# Nanobody mutations at the surface of ribonuclease VapC

The starting design is a 118-residue nanobody that sets all three CDR loops against a largely helical patch of ribonuclease VapC from Planctomycetota. All the structures and binding effects described here are inferred by computation, not measured.

Target: MNPCFGDTSYFLAMLIPSDVNHAAAMRWARVNRRPIISTEYVVVEVGNFLSPPRTRRLLVRFMDTLRSSHRFSLIPASSDLLERGIRLYEDRSDKSWSLTDCISFVVMRERDISEALTGDRHFEQAGFRALLKQAP

Starting nanobody: QVQLVESGGGLVQAGGSLRLSCVVSGSDFFFSLNGWYRQAPGKQRELVAAIYLEVSIKYVDSVKGRFTISKDNAKKTVYLQMNSLKPEDTADYFCNLIELLVGPEEVWGQGTQVTVSS

Numbering runs sequentially along each chain, with no antibody scheme. In CDR1, F30 and F31 lie against the target's L58 and R61, and D28 forms a salt bridge with R61. In CDR2, Y52 hydrogen-bonds to the backbone of target M14, while L53 and V55 cover target P17. CDR3 spans the rest: L100 meets the target's M26, A29 and R30, L101 its M14, F62 and T65, V102 its S69 and F72, and P104 its R30, N32 and R33. Each variant is built on and compared with the working design, the best so far.

1. L100T with G103L, both in CDR3, is predicted to weaken binding sharply. The variant has no reliable placement, so its contacts are unknown. Threonine may be too short and polar to replace leucine against the target's M26 and A29. Alternatively, the loop may need the flexibility of G103, which only grazes target N32 and R71.

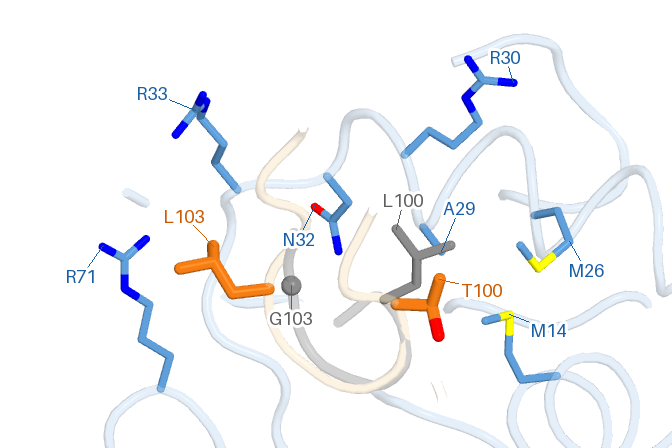
L100T and G103L near target M26, A29, R30, N32 and R71, with old side chains gray, new ones orange and target residues blue. Here and below, any dashes link polar atoms that lie close in one sampled model; the discussion ignores those that don't recur across predictions.

2. F30Y with V102F gives a predicted gain and becomes the working design. Y30 keeps the phenylalanine's contacts with target L58 and R61. Where V102 reached only the target's S69 and F72, F102 also meets F11, F62, T65 and L66. A ring filling this mostly hydrophobic site is the likelier explanation, though the pair cannot be separated.

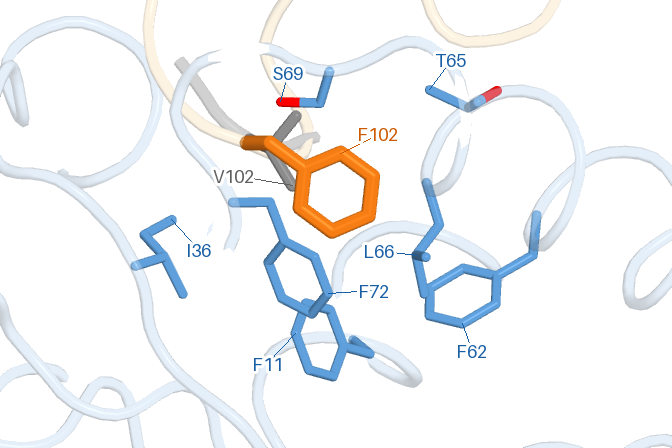
V102F with target F11, F62, T65, L66, S69 and F72.

3. V55D with L101W is predicted to weaken binding, and neither is kept. W101 adds target F11 and L15 to the leucine's M14, F62 and T65, and its backbone hydrogen bond moves from target Y10 to S69. Meanwhile the binder's F102 loses F11, and its F31 loses L58. D55 still touches target P17, but proline offers a carboxylate no partner, which may outweigh the added packing.

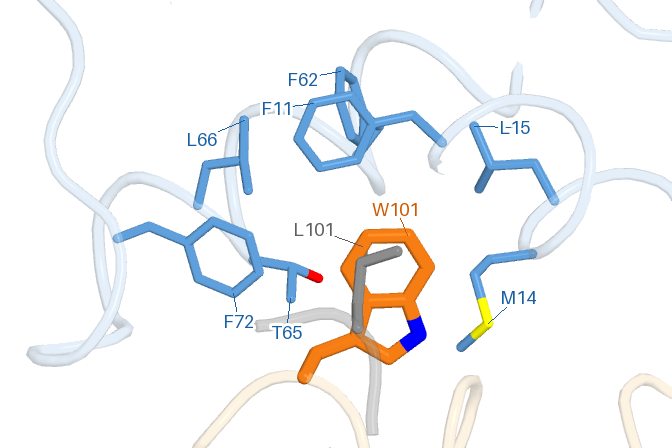
L101W with target F11, M14, L15, F62 and T65.

4. S56R with G103N brings a large predicted loss. S56, in CDR2, only brushed the target's P17 and H22, and G103 was similarly peripheral. No dependable model of the complex emerges, so crowding by arginine and a less flexible CDR3 are both only guesses.

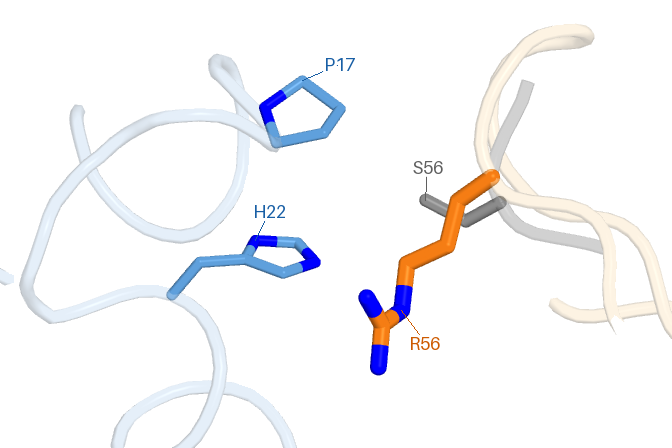
S56R beside target P17 and H22.

5. F31P with S56A is predicted to weaken binding greatly. F31 lay across the target's L15, L58, R61 and F62; proline retains only L15. A56 makes no lasting contact, and the binder's D28 and Y52 lose contacts with target T65 and M14, respectively. Removing the ring while constraining the CDR1 backbone is the more plausible cause.

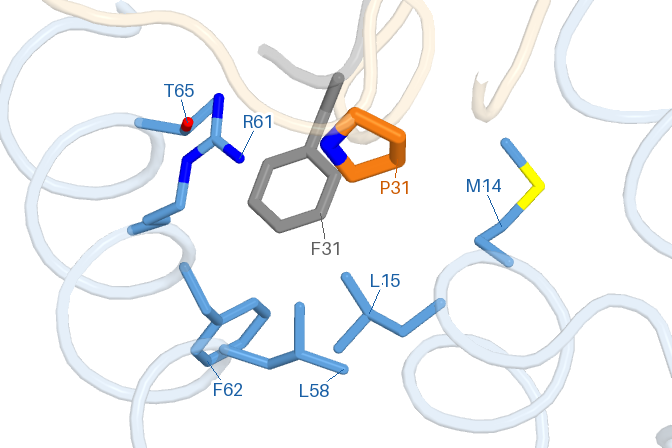
F31P with target L15, L58, R61 and F62.

6. D28T with Y30M also yields a large predicted loss. In the working design, D28 hydrogen-bonds to the target's R61 and T65, whereas T28 merely skims D64, T65 and S68. M30 holds R61 but gives up the tyrosine's contact with L58. CDR1 thus sheds both polar and nonpolar contacts, and either could matter.

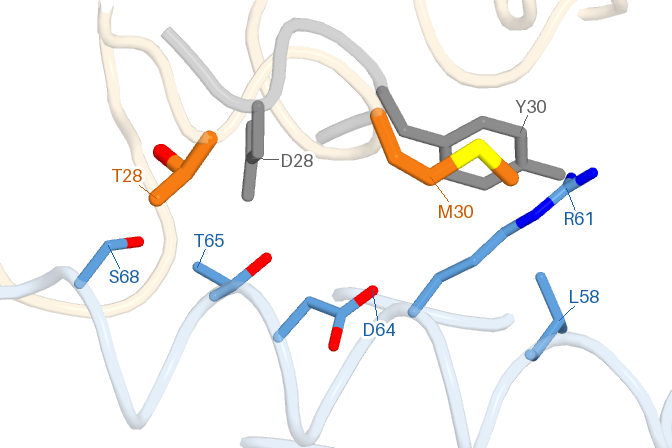
D28T and Y30M with target L58, R61, D64, T65 and S68.

7. F102V with G103N is predicted to weaken binding. Valine keeps target T65 and S69 but loses F11, F62, L66 and F72, and N103 scarcely reaches R71. A new salt bridge from the binder's E105 to target R33 does not appear to compensate. This fits a benefit from the ring at 102, although the glycine is lost too.

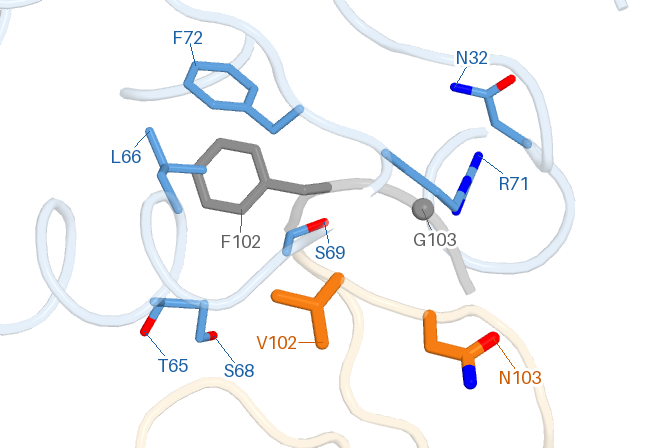
F102V and G103N with target T65, L66, S69, R71 and F72.

8. For Y30I with L101E, the predicted loss is large. The variant cannot be placed with confidence. L101 sat against the target's M14, F62 and T65, where burying a carboxylate should be costly; removing the ring that covered L58 and R61 may add to the penalty.

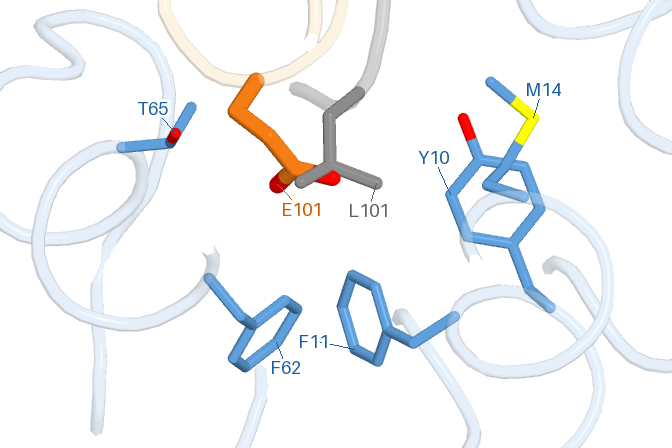
L101E, laid onto the earlier design's pose, with target M14, F62 and T65.

9. D28N with Y30D is predicted to weaken binding. N28 preserves the hydrogen bond to target T65 and exchanges the one to R61 for the backbone of D64. D30 and the binder's E54 both form salt bridges with R61, but position 30 loses L58, and V55 leaves target P17. Exposed charge pairs seem a poor trade for that packing.

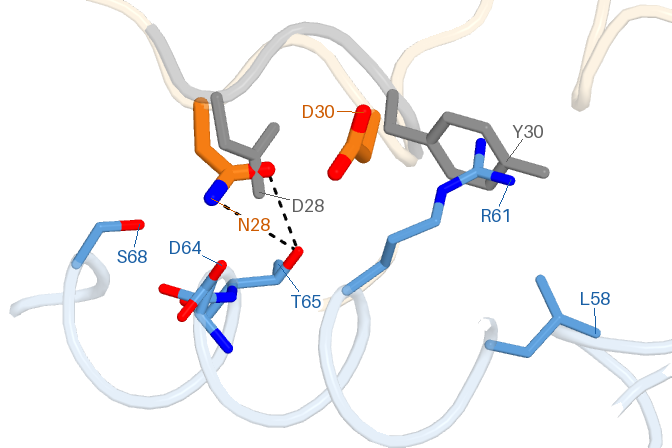
D28N and Y30D with target L58, R61, D64 and T65.

10. F102T with G103W gives a predicted loss. T102 touches target S69 and makes a backbone hydrogen bond to R71, but abandons the hydrophobic site around F62, L66 and F72. W103 lies against the target's R33 and R71. Bulk on these loop arginines apparently cannot replace a ring among nonpolar side chains.

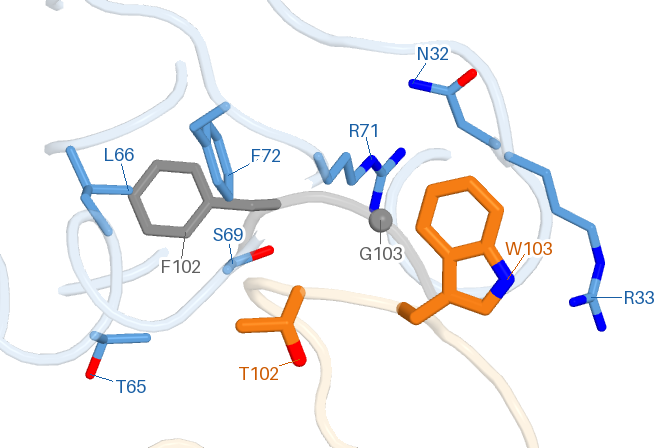
F102T and G103W with target R33, L66, S69, R71 and F72.

11. L101W with E105D is predicted to strengthen binding, and both enter the working design. W101 extends the leucine's footprint to the target's F11, L15, L66 and F72, again with a backbone hydrogen bond to S69, while F102 gives up F11 and gains S68. E105 only grazed target R71; D105 forms a salt bridge with R33. The binder's L33 also picks up target M26 and R30. Since variant 3 had the same tryptophan, the opposite outcome points to a cost from V55D, a benefit from E105D, or both.

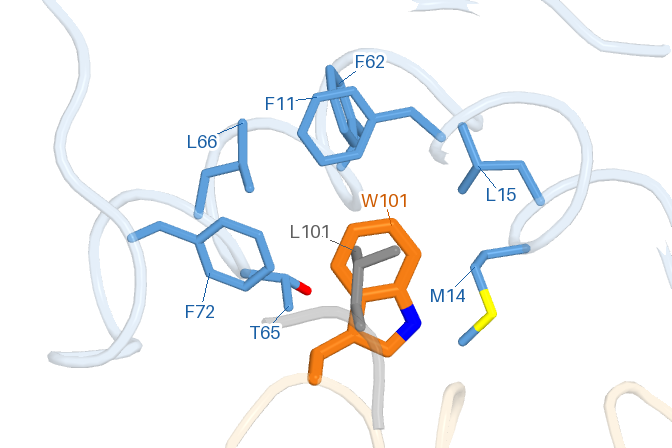
L101W with target F11, M14, L15, F62, T65, L66 and F72.

12. F31L with D105E is predicted to weaken binding. Leucine retains target T65 but loses the phenylalanine's L15 and R61, and the binder's W101 slips off target L66. Because E105 keeps the salt bridge to R33, the smaller side chain at 31 is the stronger suspect.

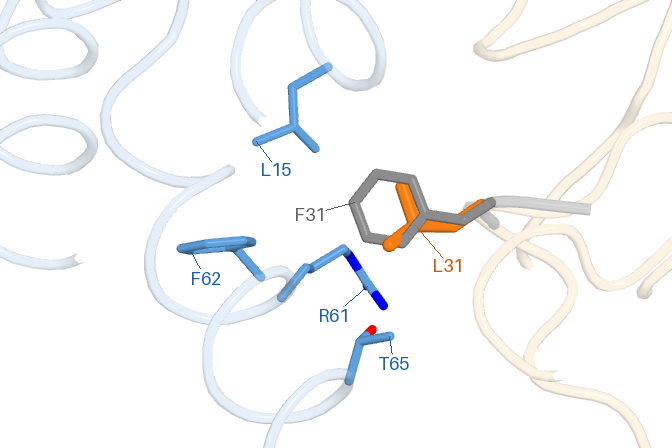
F31L with target L15, R61, F62 and T65.

13. Y30F with I98Q produces a large predicted loss. F30 meets target L58 and R61 just as tyrosine did, and Q98 adds a hydrogen bond to target R30 where isoleucine had no stable contact. The contacts do not explain this result; I98 may support the shape of CDR3.

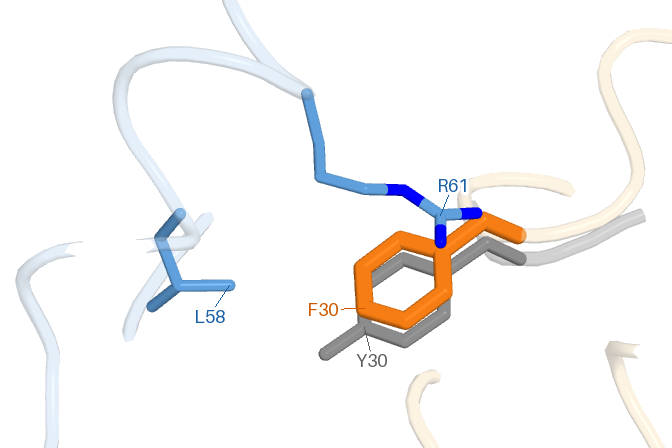
Y30F with target L58 and R61.

14. V55D with I98Q is predicted to weaken binding considerably. D55 largely loses the valine's hold on target P17, while Q98 again hydrogen-bonds to target R30. Each mutation has now appeared in two unfavorable pairs, which casts suspicion on both without isolating either.

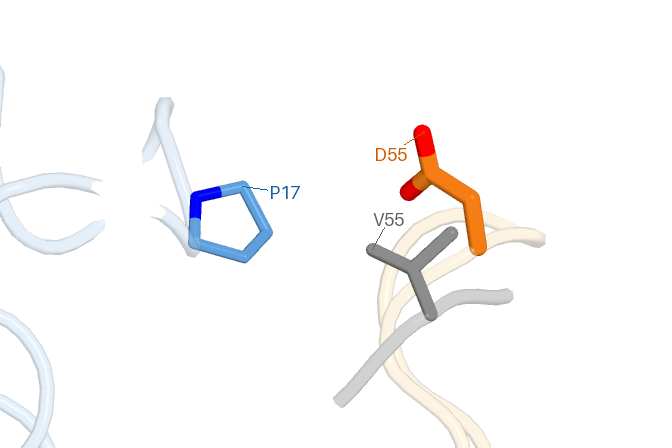
V55D beside target P17.

15. F31L with L100F gives a large predicted loss. No trustworthy binding geometry results. Leucine at 31 presumably covers less of the target, as before, and a rigid ring at 100 may not fit where leucine nestled among the target's M14, M26, A29 and R30.

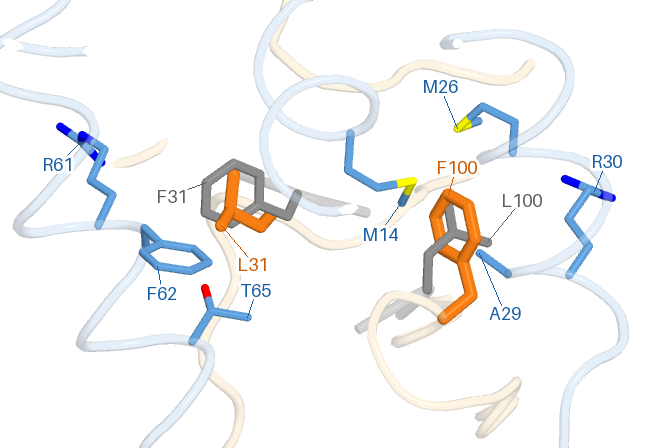
L100F and F31L with target M14, M26, A29, R30, R61, F62 and T65.

The best design is variant 11, carrying F30Y, L101W, V102F and E105D. It is predicted to bind much more strongly than the start, with moderate confidence in the modelled interface.

Final nanobody: QVQLVESGGGLVQAGGSLRLSCVVSGSDFYFSLNGWYRQAPGKQRELVAAIYLEVSIKYVDSVKGRFTISKDNAKKTVYLQMNSLKPEDTADYFCNLIELWFGPDEVWGQGTQVTVSS

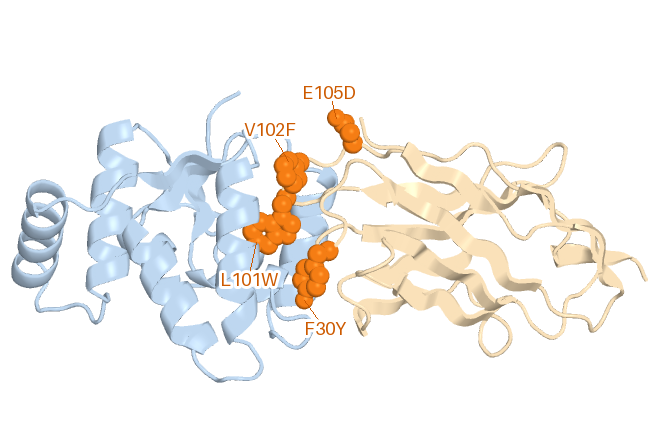
The final complex, with the target pale blue, the binder pale orange and side chains that differ from the start as orange spheres.

For this target, the predictions favor aromatic coverage of the hydrophobic site formed by F11, M14, L15, F62, L66 and F72. The binder's W101 fills it in the final design, with F102 alongside on target S68 and S69. CDR1 does best with rings at 30 and 31 against the target's L58, R61 and T65. Leucine at 100 suits the target helix bearing M26 and A29, while Y52, L53 and V55 cover the region around target M14 and P17. Acidic side chains fit at the edges, where D28 and D105 meet the target's R61 and R33.

The predictions disfavor charge at binder positions 55 and 101, smaller side chains at 31, and trading ring packing for polar contacts at 30 or 102. They also argue for leaving S56, I98 and G103 alone, although all of these preferences rest on paired mutations.